Editing a nanobody against XdhC

The binder covers a surface of helices and loops on xanthine dehydrogenase accessory protein XdhC from Fusobacterium, where acidic and basic side chains lie among hydrophobic ones and exposed backbone. All structures and binding effects described here are computed, and none were measured.

Target sequence, possibly a single domain: MEDKILNEISKRTSQGKKAALVMITEAIGSTPRKSGAMMGVFEEDIIGTIGGGSIEYKVIQTARELMKSGESQEFSYNLTTDDELRMNCGGSMKGFIKIFSPSPKLLICGAGHIGQKLFNIGKNLEFDIKIIDDREELKIDVPELTLGNFDEILTNEEITENTYIVVATRGHVLDEKVLDLVKNRGAKYIGIIGSKRKITNLKENLEKNSKIRDNIYAPIGLKISNGTPEEIAIEILAEILQVKNGGELVHRSLF

Starting nanobody: DVQLVESGGGLVQAGGSLRLSCAASGFTFSDSTIYWGRQAPGKGREWVSGINGDSTRSAYASSVKGRFTISRDNAKNTLYLQMNNLKPEDTALYYCVKEELVYDKEDNYWYDYDYWGQGTQVTVSS

The predicted pose of the binder on its target:
């Protein structure tokens, strides 16, 4: 049972879902619950049990609230003094609620000069980051490279509302192909590198053939620098963080 | 203007050899990473082999390792591909490709772009 609980939590988080593990750490007195009892809690279901009844119900509700904030927490109930619980059994129960949140995924499609700058800076952020290119020579400079055909890799890639995609390949045709492979699969963010002229043409073509989604950022990045390759990478990541966290594009300064 | 002119293709029997050349102009060749790509009939473009500016690093697609050798002559601004033990599957249009980091003055913006030559046809008969 415990292996099934842990496997289900891992499965849900790999699918971009939050989960909670509940464990009883101490049970004293006449409680029917044992130390080490485990339960997995998800948005709409659970796996396992910590003993049932009103305590389990309350802990499930608490776990689901904590899933919203991402903060893990201890809990404690005294069965003799808590009016919301059954008071006929003596004892106390303590446990821990551990929240599991998936890392956001960052897919960098293209490992040219800009893609490499983006990867080198972005890997220091809390993303599950992947950089993709079909040129084997680039593994010397980017050992982490996911080497292969974009069509094969992106078709098989899990894309969710926790996925951020940068299209930074080596020309208009390949960029459009990559965009077609990812554009309607639920990503939170799709950014496209290119000149204003290139992006204007791309936008016109998309409007003829499909509806434009509000998750496309083209040209990619905040316009805040004079545009060195490193500064462009910072502008891209700043835009991604603003989209991810819902932040404001303002100064923190009080003056 | 960047120019890449491939030559040396032709018809050859399986097991034979060819040497492709790419004459380059319009840029500082010795500072550039250059590679060979190919496109077989009915298939997408495939990276074949690349070499950096000073020839200290080279790499090959697994399908051609041990059979193909990339080299460059910076004094002549020329890239080469020696192809040995050719197979029918090597039949393709072969391209010389220059990696380029392009600056767009209008948008104050950098992006990656590959410049492709016109290609030279290699046909390997069984």
């Amino acid at each position: 049972m415990e292996d099934k609980i842990l496997n289900e939590i891992s499965k849900r988080t790999s699918q971009g879902k939050k989960a909670a593990l509940v464990m009883i750490t101490e049970a004293i007195g006449s409680t029917p619950r044992k130390s080490g009892a485990m339960m997995g809690v998800f948005e709409e279901d659970i796996i396992g049990t910590i003993g049932g009844g009103s305590i389990e119900y309350k802990v499930i509700q608490t776990a689901r609230e904590l899933m919203k904030s991402g903060e893990s927490q201890e809990f404690s109930y005294n069965l003799t003094t808590d009016d919301e619980l059954r008071m006929n059994c003596g004892g106390s129960m303590k446990g821990f609620i551990k929240i599991f949140s998936p890392s956001p995924k960052l897919l960098i499609c293209g490992a040219g000069h800009i893609g490499q700058k983006l990867f080198n800076i972005g890997k220091n952020l809390e993303f599950d980051i992947k950089i993709i290119d079909d040129r084997e020579e680039l593994k010397i400079d980017v050992p982490e490279l996911t080497l292969g055909n974009f069509d094969e890799i992106l078709t098989n890639e899990e894309i969710t509302e926790n996925t951020y995609i940068v299209v930074a390949t080596r020309g208009h045709v390949l960029d459009e192909k990559v965009l077609d492979l990812v554009k309607n699969r639920g990503a939170k963010y799709i950014g496209i590198i290119g000149s204003k002229r290139k992006i204007t043409n791309l936008k016109e073509n998309l409007e003829k053939n499909s509806k434009i989604r509000d998750n496309i950022y083209a040209p990619i990045g905040l316009k805040i620098s004079n545009g060195t390759p490193e500064e462009i990478a910072i502008e891209i990541l700043a835009e991604i963080l603003q989209v991810k966290n819902g932040g404001e594009l303002v100064h923190r300064s009080l003056f | 203007d960047v120019q890449l002119v491939e030559s040396g293709g032709g018809l050859v029997q399986a097991g034979g050899s060819l040497r492709l050349s790419c004459a380059a102009s319009g840029f500082t060749f010795s500072d550039s990473t250059i590679y060979w790509g190919r496109q077989a009939p009915g298939k997408g473009r495939e990276w074949v082999s690349g070499i950096n500016g000073d020839s200290t690093r080279s790499a090959y697609a697994s399908s051609v390792k041990g059979r193909f050798t990339i080299s460059r002559d910076n004094a002549k601004n020329t890239l080469y591909l020696q192809m040995n033990n050719l197979k029918p599957e090597d039949t393709a249009l072969y391209y010389c490709v220059k990696e380029e980091l392009v600056y767009d003055k209008e948008d104050n913006y950098w992006y990656d772009y590959d410049y492709w030559g016109q290609g030279t046809q290699v046909t390997v008969s069984s």

Residues are numbered sequentially along each chain, without an antibody numbering scheme. Every edit is in the binder, and each mutant is compared with its parent, the best design up to that point.

What does Asn108→Pro do in CDR3?

Prediction: The mutant ranks lower. Asn108 rests against target Asn226, whereas the proline version has no reliable pose. Proline may restrict this loop unfavorably in the starting design. The parent stays.

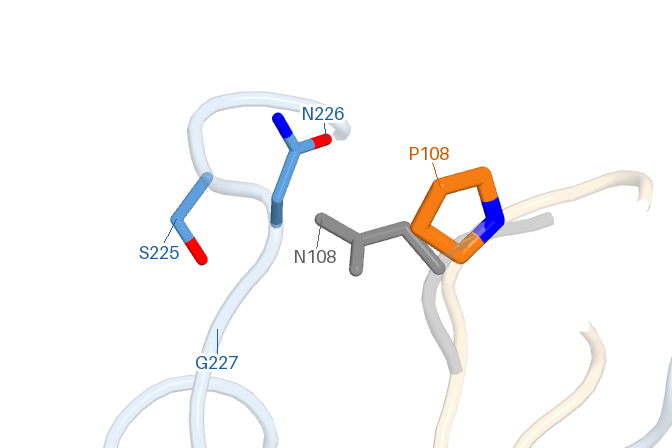
Asn108→Pro near target Ser225, Asn226 and Gly227, with the old side chain gray, the new one orange and target residues blue. These views use one predicted model apiece and draw its polar contacts as dashes; only those that persist from model to model count as bonds in the text.

How does Tyr113→Leu, also in CDR3, fare?

Prediction: Binding is essentially unchanged. The tyrosine lies against target Gly171, and leucine makes no lasting contact, so that interaction seems to matter little. The edit is not kept.

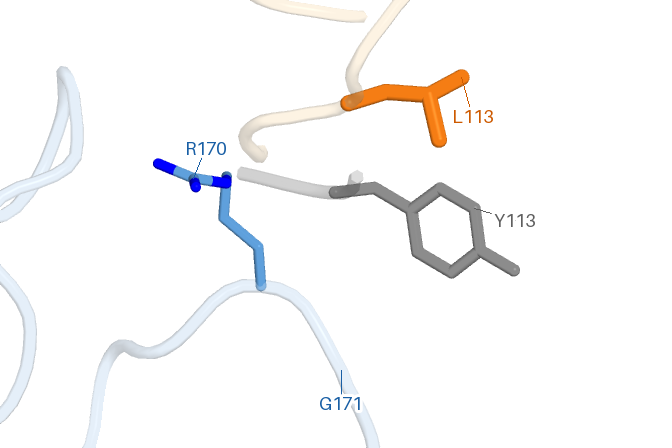
Tyr113→Leu near target Arg170 and Gly171.

What follows from Thr33→Pro in CDR1?

Prediction: This is expected to be a weaker binder. Thr33 only grazes target Glu137, yet with proline the binder cannot be placed confidently. So faint a contact does not explain the result. Threonine stays.

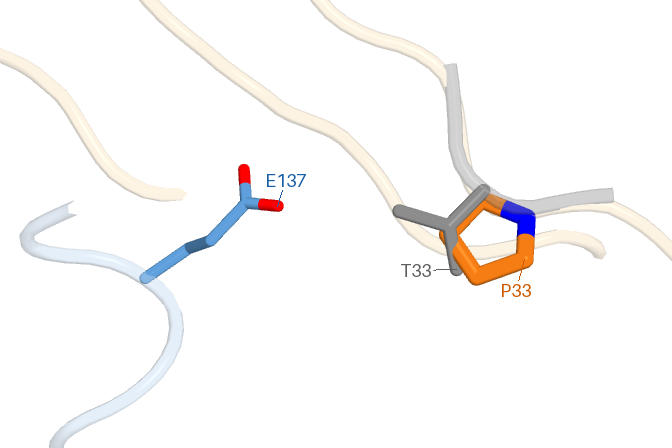
Thr33→Pro, laid onto the parent's pose, near target Glu137.

And Thr33→Ile?

Prediction: The mutant comes out behind, again with an uncertain pose. Isoleucine keeps threonine's branching but adds bulk and lacks its hydroxyl, which suggests that the position suits a small polar residue. The parent stands.

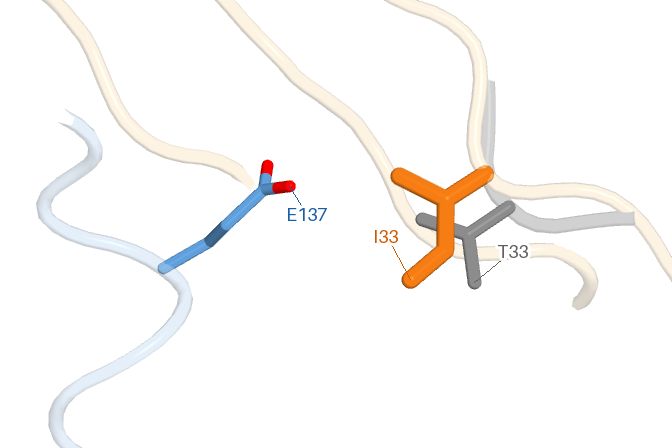
Thr33→Ile near target Glu137.

What is the effect of Tyr109→Gln in CDR3?

Prediction: The modelled interface improves. Tyrosine sits against target Ile193, Gly194 and Ile232 and hydrogen-bonds to the Ile220 backbone. Glutamine bonds to the Gly194 backbone instead, and the binder shifts. Binder Thr33 gains a hydrogen bond to target Asp141, while binder Arg57 loses its salt bridge to that residue. Removing the ring may let the whole binder settle more favorably. This mutant becomes the parent.

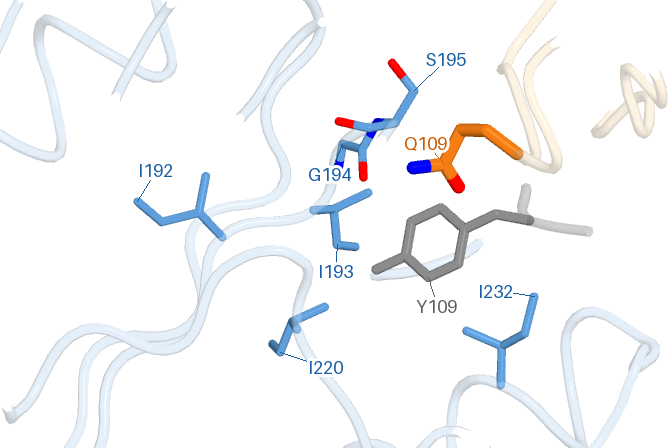
Tyr109→Gln among target Ile193, Gly194, Ser195, Ile220 and Ile232.

How does Asp112→Tyr in CDR3 compare?

Prediction: It ranks far lower. In this parent, Asp112 only brushes target Gly112 and His113, but tyrosine leaves no dependable pose. The ring may be too large for the space beside that loop. Aspartate stays.

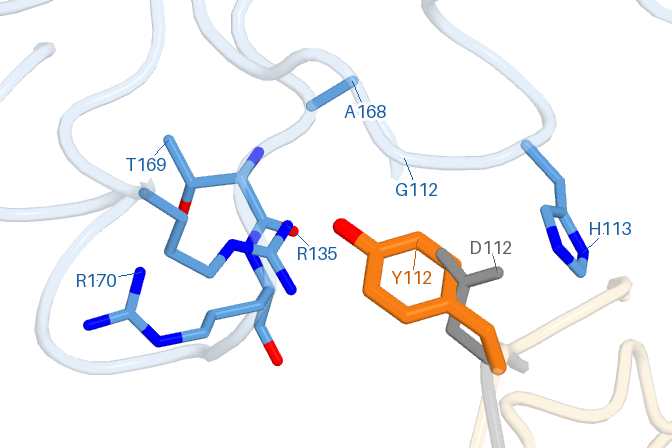
Asp112→Tyr near target Gly112, His113, Arg135 and Arg170.

What happens with Glu100→Gln + Asn108→Pro, both in CDR3?

Prediction: The pair comes out ahead. Position 100 lightly touches target His113 before and after, and position 108 goes from no stable contact to grazing target Ser195. Binder Asp107 gains a hydrogen bond to target Ser195 and a salt bridge to Lys198, while binder Trp110 loses some packing.

Neither edit can be credited alone. Proline ranked lower earlier, but both the parent and the accompanying edit differ here. Both edits are carried forward.

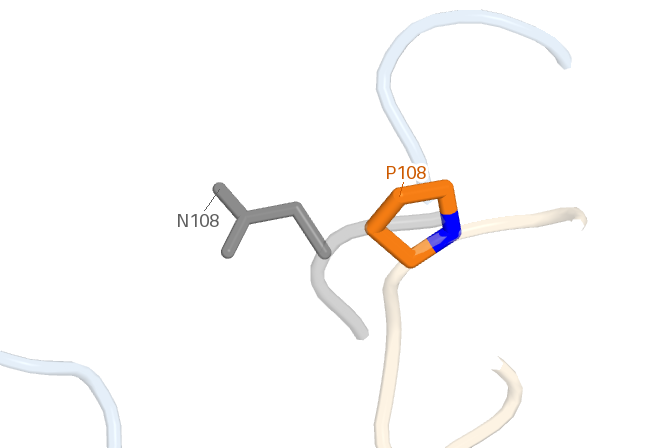
Asn108→Pro, with no target residue close enough to be drawn.

What does Asp107→Gly do in CDR3?

Prediction: Binding is sharply reduced. Asp107 hydrogen-bonds to target Ser195 and forms salt bridges with Arg197 and Lys198. Glycine holds no contact, the pose moves, and binder Tyr111 loses its hydrogen bond to target Lys198. The carboxylate appears to anchor the loop to this basic patch, and it is retained.

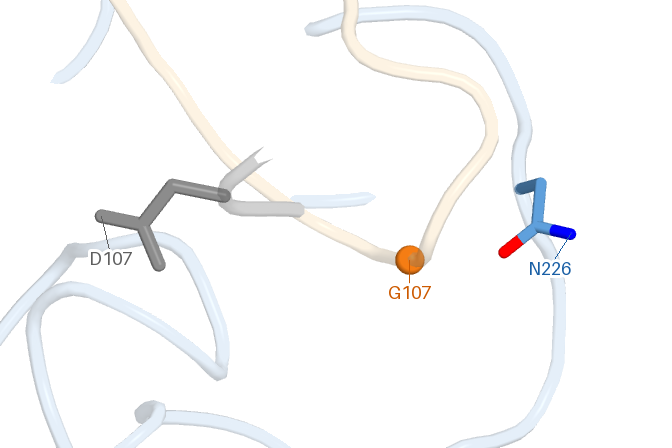
Asp107→Gly, with the parent laid onto the new pose, near target Asn226.

How about Tyr111→Glu in the same loop?

Prediction: The modelled interface deteriorates. Tyrosine leans on target Lys198 and hydrogen-bonds to it, while glutamate merely skims Gly194, Ser195 and Lys198. Binder Asp107 also loses its salt bridge to that lysine. An acid near a lysine looks attractive, but this one forms no salt bridge to offset the lost ring. The parent stays.

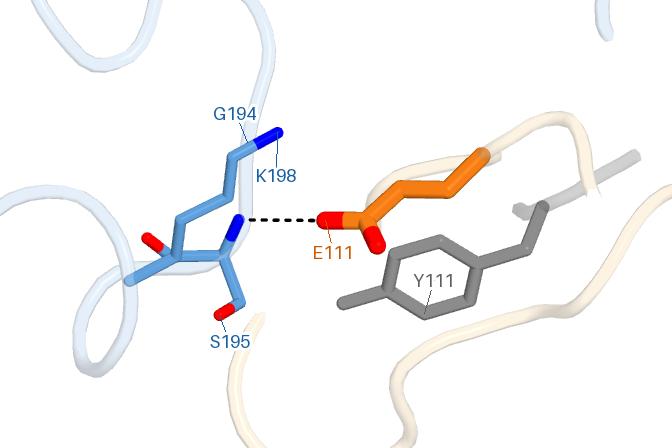
Tyr111→Glu near target Gly194, Ser195 and Lys198.

Where does Leu101→Ser in CDR3 rank?

Prediction: It ranks below the parent. Leucine nestles against target His113, Ile114 and Pro229. Serine offers a hydrogen bond to His113, but binder Asp112 loses its own, and binder Asp107 and Tyr111 lose their bonds to target Lys198. Hydrophobic bulk probably serves this spot better, and leucine stays.

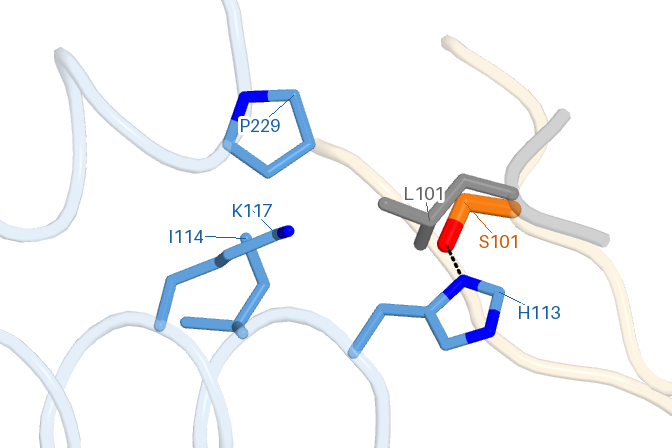
Leu101→Ser near target His113, Ile114, Lys117 and Pro229.

What comes of Arg57→Leu in CDR2?

Prediction: A much weaker binder is expected. Arginine hydrogen-bonds to the target Ile140 backbone and lies along Ile140 and Pro143. Leucine scarcely reaches target Leu138, the binder shifts, and its Thr33 parts from target Asp141. Arginine's length and polar tip both seem useful, and the edit is dropped.

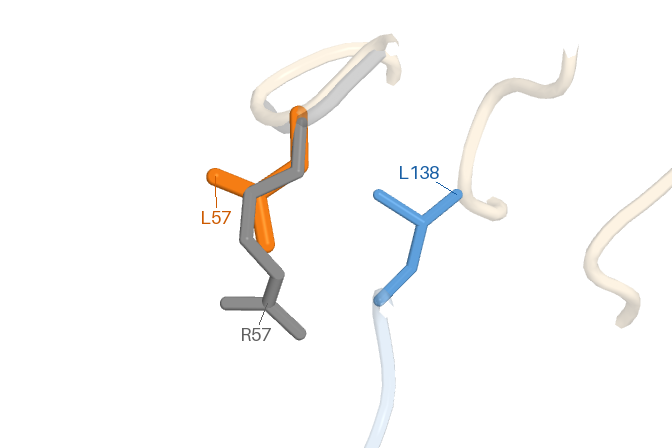
Arg57→Leu, with the parent laid onto the new pose, near target Leu138.

What does Asp107→Tyr do?

Prediction: The mutant falls far behind. Tyrosine rests on target Pro219 in a shifted pose, giving up aspartate's bonds to Ser195, Arg197 and Lys198. Binder Thr33 again loses target Asp141. With both glycine and tyrosine faring poorly, the missing carboxylate is the likely common cause. Asp107 stays.

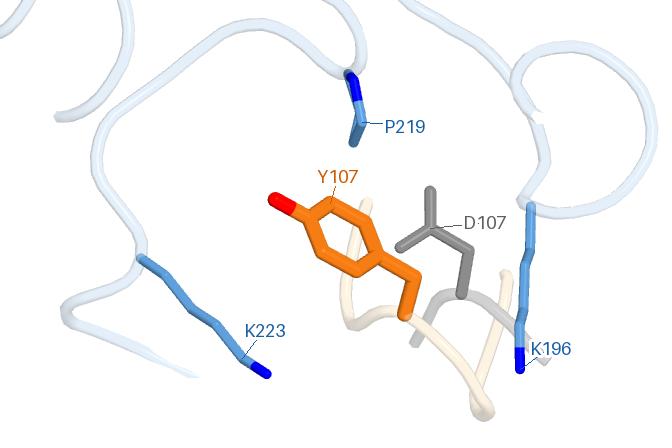
Asp107→Tyr, with the parent laid onto the new pose, near target Lys196, Pro219 and Lys223.

How does Asp112→Tyr fare in the current parent?

Prediction: Binding is greatly reduced. Asp112 now fits against target Gly112 and His113, hydrogen-bonding to the histidine's backbone and side chain. Tyrosine again yields no trustworthy pose, consistent with a tight site that suits a compact hydrogen-bond acceptor. The parent stands.

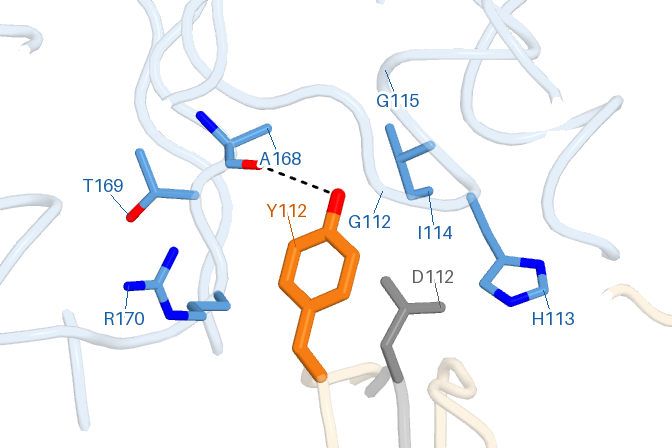
Asp112→Tyr near target Gly112, His113, Ile114 and Arg170.

What is the effect of Thr33→Gly?

Prediction: The modelled interface deteriorates markedly. Threonine touches and hydrogen-bonds to target Asp141, whereas glycine has no lasting contact. The pose shifts, and binder Tyr35, Arg57 and Ala59 lose packing on target Glu137, Pro143 and Ile140, respectively. Every replacement tried here lacks the hydroxyl, though the Asp141 bond was absent from the parent of the earlier ones. Threonine stays.

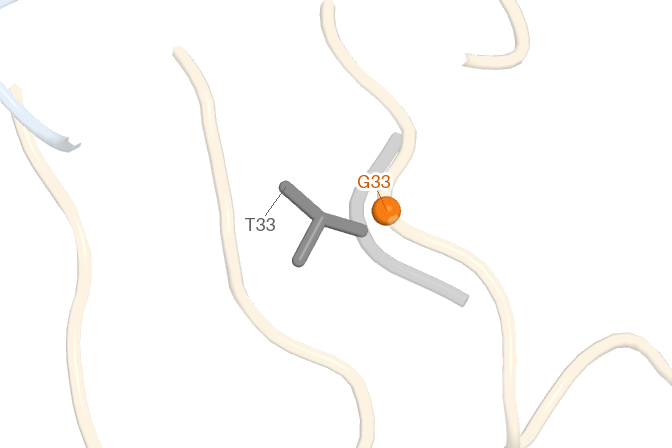
Thr33→Gly, with the parent laid onto the new pose and no target residue close enough to be drawn.

What does Glu99→Lys do in CDR3?

Prediction: Binding is improved. Glutamate forms a salt bridge with target Arg135. Lysine pairs with target Glu137 instead and lies against Glu137 and Leu138, despite the nearby like charge of Arg135. Binder Gln109 gains a hydrogen bond to the target Ser195 backbone, while binder Asp107 and Tyr111 lose their bonds to target Lys198. The new charge pairing and packing plausibly outweigh these costs. The edit is kept.

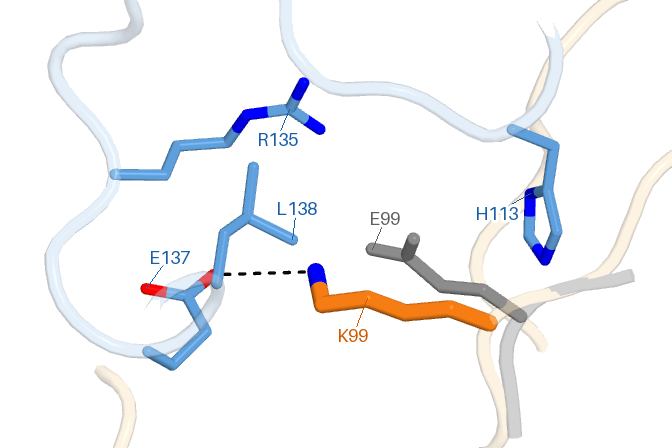
Glu99→Lys near target His113, Arg135, Glu137 and Leu138.

The best design overall carries Glu99→Lys + Glu100→Gln + Asn108→Pro + Tyr109→Gln. It ranks far above the start, and its interface is predicted with confidence.

Final sequence: DVQLVESGGGLVQAGGSLRLSCAASGFTFSDSTIYWGRQAPGKGREWVSGINGDSTRSAYASSVKGRFTISRDNAKNTLYLQMNNLKPEDTALYYCVKKQLVYDKEDPQWYDYDYWGQGTQVTVSS

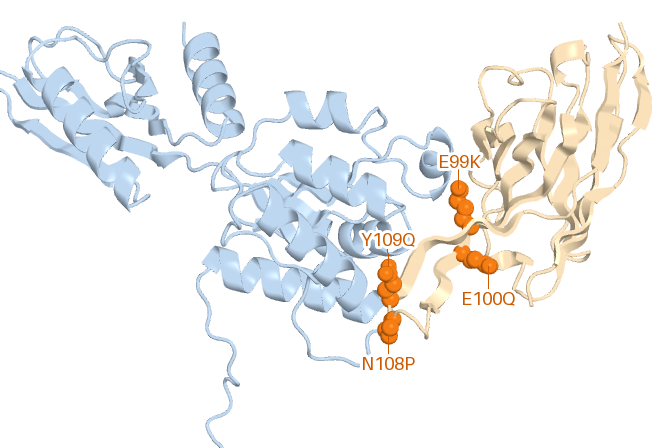
The final complex, with the target pale blue, the binder pale orange and the side chains that differ from the start as orange spheres.

Along the target's acidic stretch, the predictions favor a small hydroxyl-bearing residue at binder position 33 for Asp141, arginine at 57 for the Ile140 backbone and Pro143, and lysine at 99 for Glu137. Binder Tyr35, Trp47 and Ala59 add packing here but were not varied.

Around target His113 and Pro229, they favor hydrophobic leucine at binder position 101 and compact aspartate at 112, supported by the binder's untested Trp110. At target Ser195, Arg197 and Lys198, they favor aspartate at binder position 107 and glutamine at 109. Binder Gln100 and Pro108 are supported only as a pair, and position 113 tolerates leucine.

The predictions argue most strongly against removing the binder's acid at 107, putting a bulky ring at 112, or stripping the polar side chains from 33 and 57. Serine at 101 and glutamate at 111 are also disfavored.